# Fitting a nanobody to a bacterial acylphosphatase

How can a binder grip a surface where charged, polar and oily side chains lie close together? On this acylphosphatase from Lactobacillaceae, the site spans a largely polar helical face and a neighboring strand. Covering its hydrophobic parts can be favorable, but polar groups that lose their water need new partners.

Target sequence: MQSINLKVTGTVQGVGFRFSTLQLARKFNLTGFVANESDGSVYIEAQGAEADLEQFATAIKHSPSPFARINQVTINQQPNQPFTNFDIR

Starting nanobody (VHH) sequence: QVQLQESGGGLVAAGGSLRLSCAASGNTFNIHEMGWYRQAPGKERELVASITTSGYTIYADSVKGRFTISRDNAKNTVYLAMASLKPEDTAVYYCAADEFDLGKPVELRGGEFDYWGQGTQVTVSS

Computed backbone of the complex, before any changes:
């Protein structure tokens, strides 16, 4: 069980990216959340098995939404969180 | 440092098959994603297929059902089996590989990989 945060830059707001991220997280059985940030980026916290997190990050890098353009994904480990589901915030 | 060695490109008639190989050598400990990109003249480089060490695969829609990516983790080698080839598949095909280690801060860039091969030409004649 690991927890990570991701900051995703590019054309990622207003393009269905948060909804696509939710679907992706459910596919990989991850808990956490995805949120738009005021600087135009998308912030994600995701928690689950290491292999699932690696697949999730790979899928994010290649864009889960056909209208999004991914510039950069910055990923850091964080302490485990008391997440029970995956939400859009 | 990682080096990628591609092989298997060439000229083939439409409807034919080719199998590309790419071996990674050097410091391959943290190599996680390996894959294939292609670039036709005057077009942007596009993802064809990729595969992770755990076997998660991604395919471009234009090749789904015709191309199969596979990987031998022990040899750090990725393969692309290409069937039912079309003239539109004509391009230089590049092997690519990324490192991924959650024990450290990770930075991924869209459309970029840490390591790229030199490319191998695939030409599909009509």
């Amino acid at each position: 069980m690991q927890s990570i945060n991701l900051k995703v830059t590019g054309t990622v707001q207003g393009v269905g990216f948060r909804f696509s991220t939710l679907q992706l997280a459910r596919k990989f059985n991850l808990t956490g959340f995805v949120a738009n940030e005021s600087d135009g980026s998308v912030y994600i916290e995701a928690q689950g098995a290491e292999a699932d997190l690696e697949q999730f990050a790979t899928a994010i890098k290649h864009s889960p939404s056909p209208f999004a353009r991914i510039n950069q994904v910055t990923i850091n480990q964080q302490p485990n969180q008391p997440f029970t589901n995956f939400d859009i915030r | 440092q990682v080096q990628l060695q591609e092989s298997g490109g060439g000229l083939v008639a439409a409807g034919g098959s080719l199998r590309l190989s790419c071996a990674a050598s050097g410091n391959t400990f943290n190599i996680h994603e390996m894959g294939w990109y292609r670039q036709a003249p005057g077009k942007e480089r596009e993802l064809v297929a990729s595969i992770t060490t755990s076997g998660y695969t991604i395919y471009a829609d234009s090749v789904k059902g015709r191309f199969t990516i596979s990987r031998d983790n022990a040899k750090n080698t990725v393969y692309l089996a290409m069937a039912s080839l079309k003239p539109e598949d004509t391009a230089v095909y590049y092997c690519a590989a990324d490192e991924f280690d959650l024990g450290k801060p990770v930075e991924l860039r869209g459309g970029e990989f840490d390591y790229w091969g030199q490319g191998t030409q695939v030409t599909v004649s009509s």

All structures and effects here come from computer prediction, with nothing measured in a lab. Residues are numbered sequentially along each chain, not by an antibody scheme. Mutations are always in the nanobody, and target residues are labelled as such. Each candidate is made from, and compared with, the best design so far, called the reference.

## 1. Ser54→Gly/Asp98→Tyr

Ser54 in CDR2 hydrogen-bonds to target Gln55, while Asp98 in CDR3 forms a salt bridge with target Lys61. The pair is predicted to be tolerated, with no clear gain, so the reference stays. Tyr98 rests against the lysine and nanobody Thr52 picks up a hydrogen bond to the glutamine, which may offset the losses.

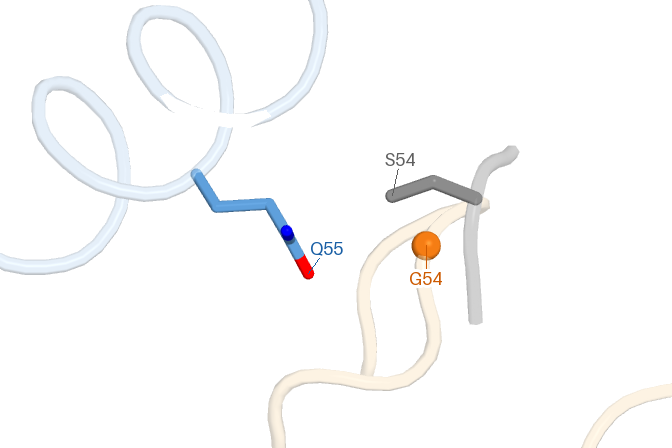
Ser54→Gly beside target Gln55, with the old side chain gray, the new one orange and target residues blue. In every panel, a dashed line is a polar contact in that particular model; some don't hold up in repeat predictions, and the text doesn't count them.

## 2. Tyr56→Leu/Pro105→Tyr

Tyr56 in CDR2 covers target Phe28, Gln55 and Ala59, and Pro105 in CDR3 grazes target Ile75 and Asn76. This candidate is predicted to bind more weakly and is dropped. Tyr105 reaches target Thr74 and Asn76, but Leu56 loses target Ala59, perhaps covering the helices less well than a ring.

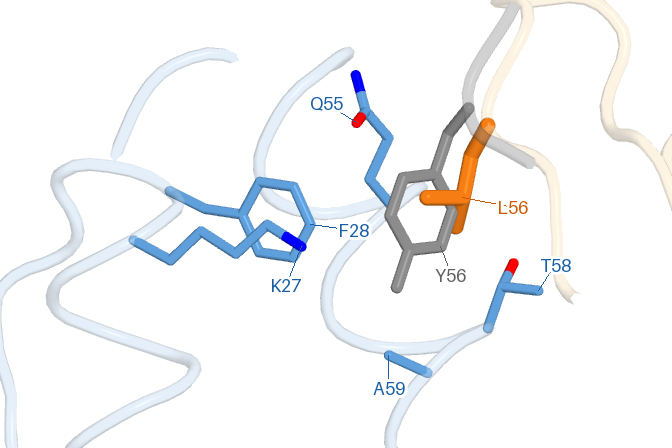
Tyr56→Leu among target Lys27, Phe28, Gln55, Thr58 and Ala59.

## 3. Ser50→Asn/Phe113→Leu

Ser50 in CDR2 only brushes target His62, whereas Phe113 in CDR3 lies against target Lys61 and His62. The mutations are predicted to diminish binding and are not kept. Asn50 hydrogen-bonds to the histidine, but Leu113 and framework Leu47 no longer touch it. The new bond may not repay the lost packing.

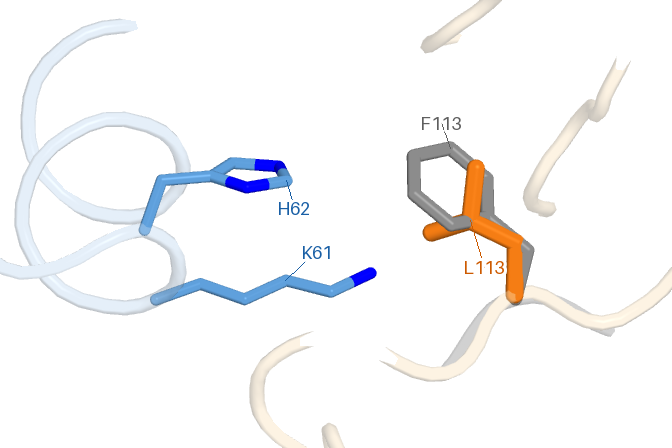
Phe113→Leu near target Lys61 and His62.

## 4. Thr53→Arg

Thr53 in CDR2 has no consistent partner on the target. Predicted binding is essentially unchanged, and the reference stands. Arginine finds no partner either, which probably explains the indifference.

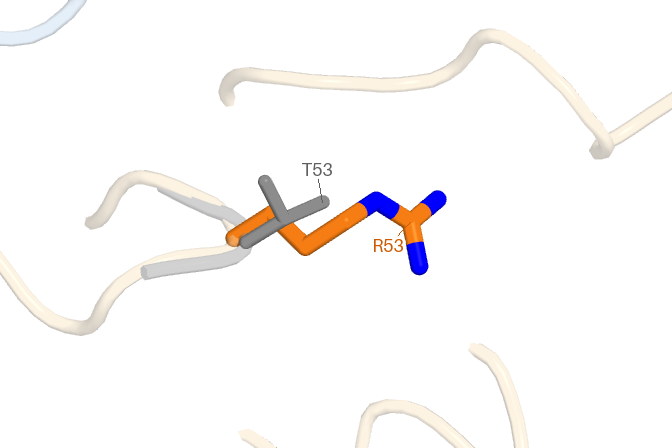
Thr53→Arg, with no target residue close enough to draw.

## 5. Ser50→Tyr/Phe100→Tyr/Pro105→Gly/Glu107→Pro

Ser50 and Pro105 make only glancing contacts. In CDR3, Phe100 sits against target Glu54, Ala57 and Ile75, and Glu107 hydrogen-bonds to target Gln72. The combination is predicted to be severely damaging and is discarded. The nanobody cannot be placed reliably, so contacts offer no explanation. Moving a rigid proline and adding a flexible glycine could disturb the stretch of CDR3 that pairs with the target strand.

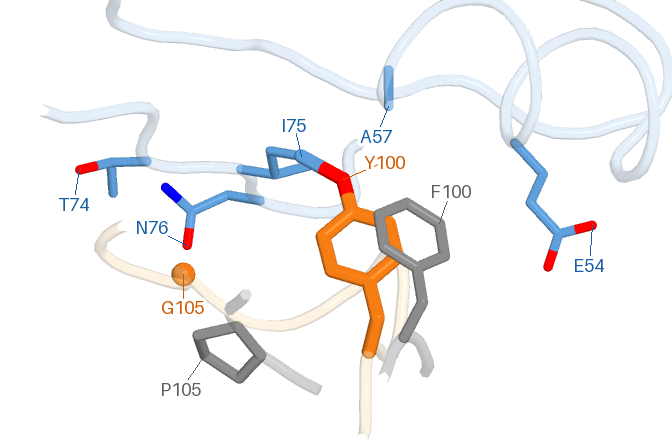
Phe100→Tyr and Pro105→Gly with target Glu54, Ala57, Thr74, Ile75 and Asn76.

## 6. Leu108→Tyr

Leu108 in CDR3 leans on target Lys61 and pairs its backbone with target Val73. With tyrosine, the nanobody is predicted to bind more weakly, so leucine stays. The ring adds contacts with target Val73 and Ile75, and the backbone bond survives. Those contacts do not explain the decline, though a bulky, polar-tipped ring may fit poorly between helix and strand.

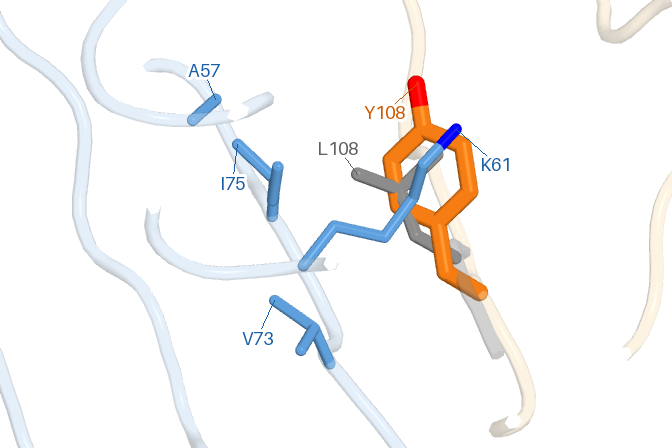
Leu108→Tyr among target Ala57, Lys61, Val73 and Ile75.

## 7. Glu112→Asp

Glu112 in CDR3 hydrogen-bonds to target Lys61 through its backbone. Shortening the side chain is predicted to boost binding greatly, making this the new reference. Asp112 keeps the same bond. Elsewhere, nanobody His32 gains a hydrogen bond to target Glu54, and Leu108 settles against target Ala57 and Ile75. The benefit therefore seems indirect, possibly through a better-seated loop.

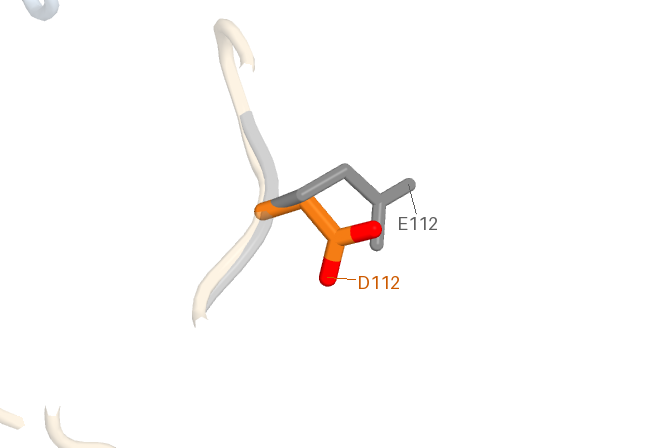
Glu112→Asp, with no target residue near enough to be shown.

## 8. Thr53→Arg/Pro105→Glu/Val106→Ile/Phe113→Tyr

In the reference, Thr53 skims target Glu54, Pro105 touches target Asn76, and Phe113 meets target His62. Val106 in CDR3 holds target Ile75 through both backbone and side chain. The set is predicted to be advantageous and is carried forward. Glu105 touches target Thr74 and hydrogen-bonds to target Asn76, while Tyr113 hydrogen-bonds to the histidine. Ile106 preserves valine's contacts, and Arg53 has no stable partner. The added polar bonds may help, but no mutation can be credited alone.

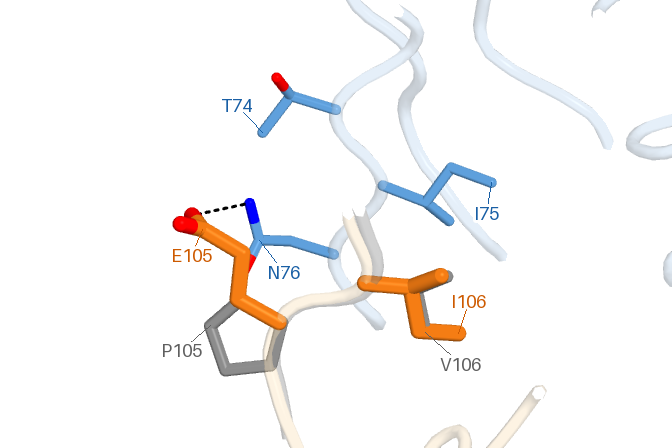
Val106→Ile and Pro105→Glu along target Thr74, Ile75 and Asn76.

## 9. His32→Asn/Glu107→Val

His32 in CDR1 touches and hydrogen-bonds to target Glu54, and Glu107 does likewise with target Gln72. This candidate is predicted to bind more tightly and becomes the reference. Both residues keep their neighbors but give up those bonds. Asn32 instead bonds to target Thr58, and nanobody Arg53 now forms a salt bridge with target Glu54. That exchange of partners may help, as may valine's preference for an extended backbone.

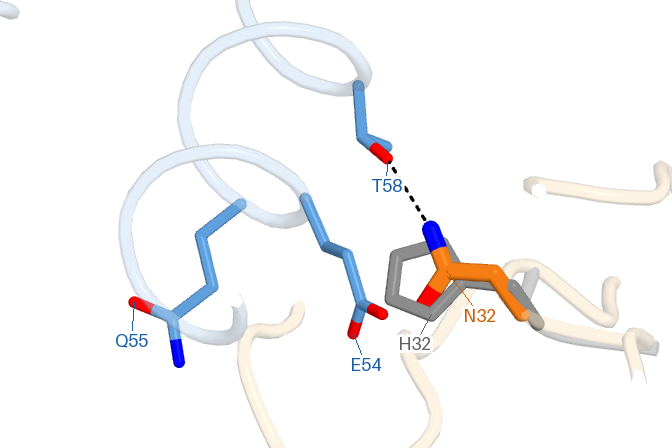
His32→Asn beside target Glu54, Gln55 and Thr58.

## 10. Ser50→Asn/Tyr56→Trp/Leu102→Ile/Arg109→Lys

Ser50 is near target His62, and Tyr56 spans target Phe28, Gln55 and Ala59. In CDR3, Leu102 touches target Gln2 and Glu50, while Arg109 skirts target Lys61, Asn71 and Gln72. Together the mutations are predicted to diminish binding sharply and are rejected. Trp56 and Ile102 touch more of the target, Asn50 bonds to the histidine, and Lys109 remains peripheral. Nanobody Ser54 loses its bond to target Gln55, but the contacts hardly account for so large a decline.

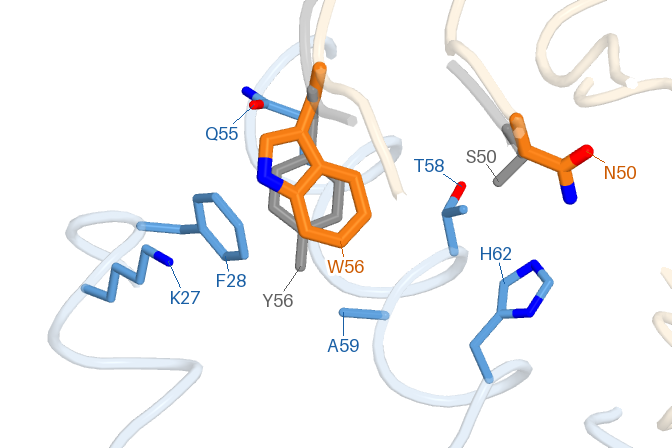
Tyr56→Trp and Ser50→Asn with target Phe28, Gln55, Thr58, Ala59 and His62.

## 11. Glu105→Asn

Glu105 touches target Thr74 and hydrogen-bonds to target Asn76. Asparagine is predicted to be tolerated but brings no advantage, so glutamate remains. Asn105 only grazes the strand, suggesting that the glutamate's hydrogen bond contributes little.

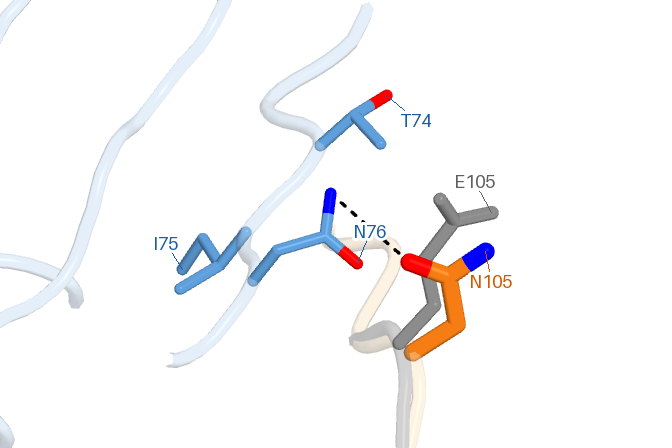
Glu105→Asn next to target Thr74, Ile75 and Asn76.

## 12. Arg53→Leu/Ser54→Ala/Tyr56→Pro/Leu108→Gly

Arg53 pairs with target Glu54, Ser54 bonds to target Gln55, and Tyr56 covers the patch around target Phe28. Leu108 nestles among target Ala57, Lys61 and Ile75. This candidate is predicted to bind far more weakly and is set aside. No trustworthy arrangement of the complex emerges, plausibly because CDR2 and CDR3 lose contacting side chains at once.

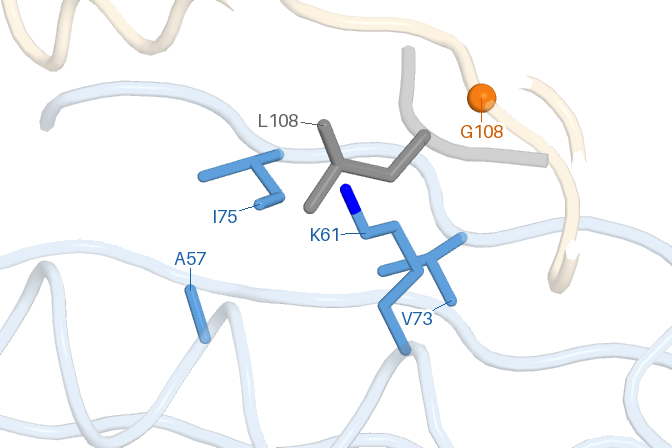
Leu108→Gly amid target Ala57, Lys61, Val73 and Ile75.

## 13. Asn32→Gln/Asp98→Ser

Asn32 hydrogen-bonds to target Thr58, and Asp98 pairs with target Lys61. The change is predicted to be highly damaging, leaving the reference in place. Both interactions vanish, along with the Arg53 salt bridge and the backbone bond from nanobody Gly110 to target Asn71. Tyr98 was tolerated in candidate 1 while still covering the lysine, so lost contact may matter more than lost charge, though Gln32 could also be responsible.

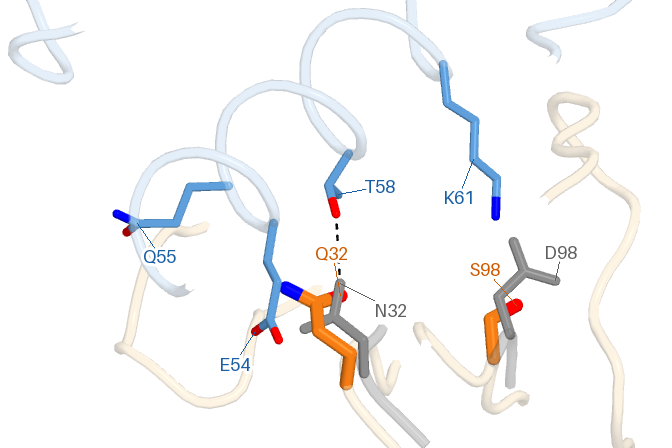
Asn32→Gln and Asp98→Ser near target Glu54, Gln55, Thr58 and Lys61.

## 14. Phe100→Trp/Leu108→Ala

Phe100 rests on target Glu54 and Ala57, and Leu108 bridges target Ala57, Lys61 and Ile75. The pair is predicted to diminish binding substantially and is not retained. Trp100 gains hydrogen bonds to target Glu50 and Glu54, but of leucine's side-chain contacts Ala108 keeps only the lysine. The Asn32 and Gly110 bonds also disappear. An underfilled hollow, a displacing tryptophan, or both may be responsible.

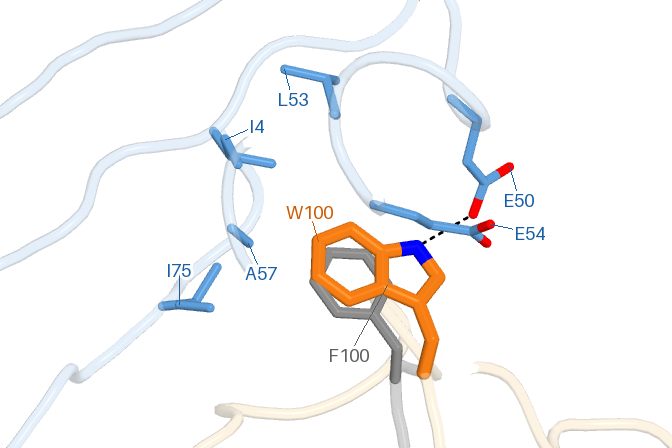
Phe100→Trp with target Ile4, Glu50, Leu53, Glu54, Ala57 and Ile75.

## 15. Tyr56→Asp/Phe100→Tyr/Glu105→Pro/Gly110→Trp

Tyr56 and Phe100 lie against the target helices, Glu105 bonds to target Asn76, and Gly110 in CDR3 pairs its backbone with target Asn71. Binding is predicted to be much weaker, so the reference holds. Asp56 and Pro105 make scant contact, and Tyr100 trades target Ala57 for a bond to target Thr58. Trp110 meets target His62 but loses the strand pairing, and nanobody Asp112 releases target Lys61. Lost aromatic cover and a distorted loop are plausible causes.

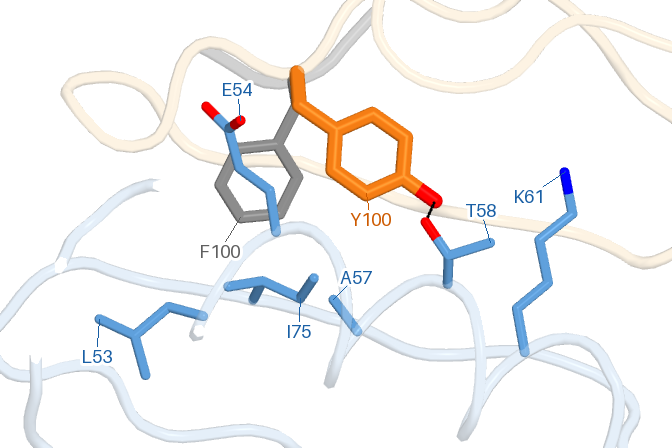
Phe100→Tyr among target Leu53, Glu54, Ala57, Thr58, Lys61 and Ile75.

## 16. Arg53→Thr/Leu108→Arg

Arg53 forms a salt bridge with target Glu54, while Leu108 fills the space by target Ala57, Lys61 and Ile75. The nanobody is predicted to bind more weakly with these mutations, and neither is adopted. Thr53 loses the salt bridge. Arg108 abandons the alanine and isoleucine and brings a positive charge near the lysine, where repulsion is likely.

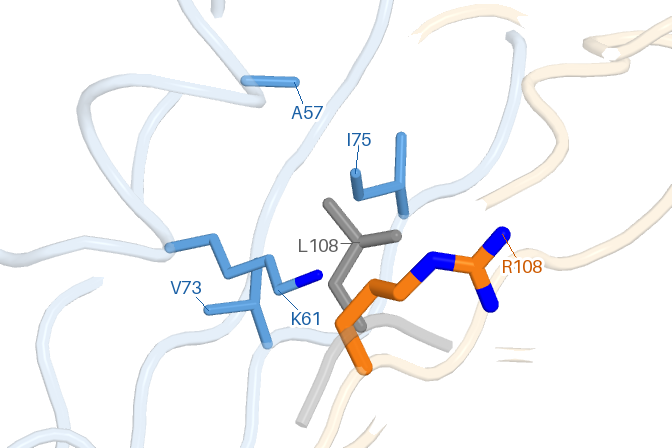
Leu108→Arg beside target Ala57, Lys61, Val73 and Ile75.

## What this target wants from a binder

The best design is candidate 9, predicted to bind far more tightly than the starting nanobody, with a confidently modelled interface. It carries His32→Asn/Thr53→Arg/Pro105→Glu/Val106→Ile/Glu107→Val/Glu112→Asp/Phe113→Tyr.

Final sequence: QVQLQESGGGLVAAGGSLRLSCAASGNTFNINEMGWYRQAPGKERELVASITRSGYTIYADSVKGRFTISRDNAKNTVYLAMASLKPEDTAVYYCAADEFDLGKEIVLRGGDYDYWGQGTQVTVSS

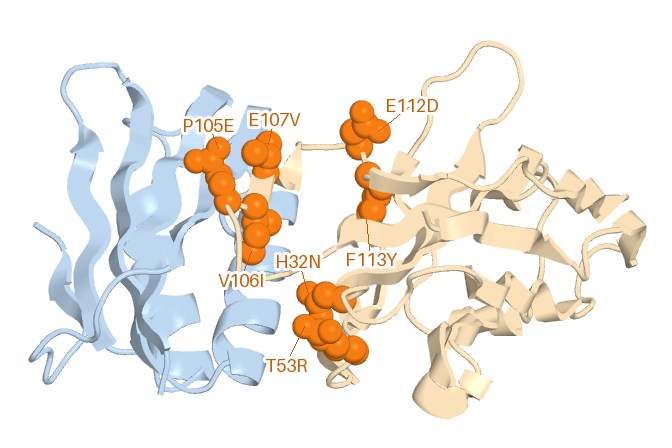
The final complex, with the target pale blue, the nanobody pale orange and side chains that differ from the start as orange spheres.

The predictions favor a CDR3 that pairs its backbone with the target strand, joining nanobody Ile106, Leu108 and Gly110 to target Ile75, Val73 and Asn71. Position 108 appears to need a medium-sized hydrophobic side chain, and position 112 prefers aspartate to glutamate, the clearest single gain. Position 105 is more forgiving.

On the helical face, the favored design keeps aromatic Tyr56 over target Phe28 and Phe100 over target Ala57. Acidic Glu33 and Asp98 meet target Lys61, while Asn32, Arg53 and Tyr113 supply polar partners for target Thr58, Glu54 and His62. Most of these preferences rest on combined mutations and are less certain.

The predictions argue against a bulky ring at 108 and, more tentatively, against a tiny or positive residue there, losing the ring at 56, or replacing Gly110 with a large side chain. Extra contacts alone are a poor guide, since several candidates gain them and are still predicted to bind more weakly.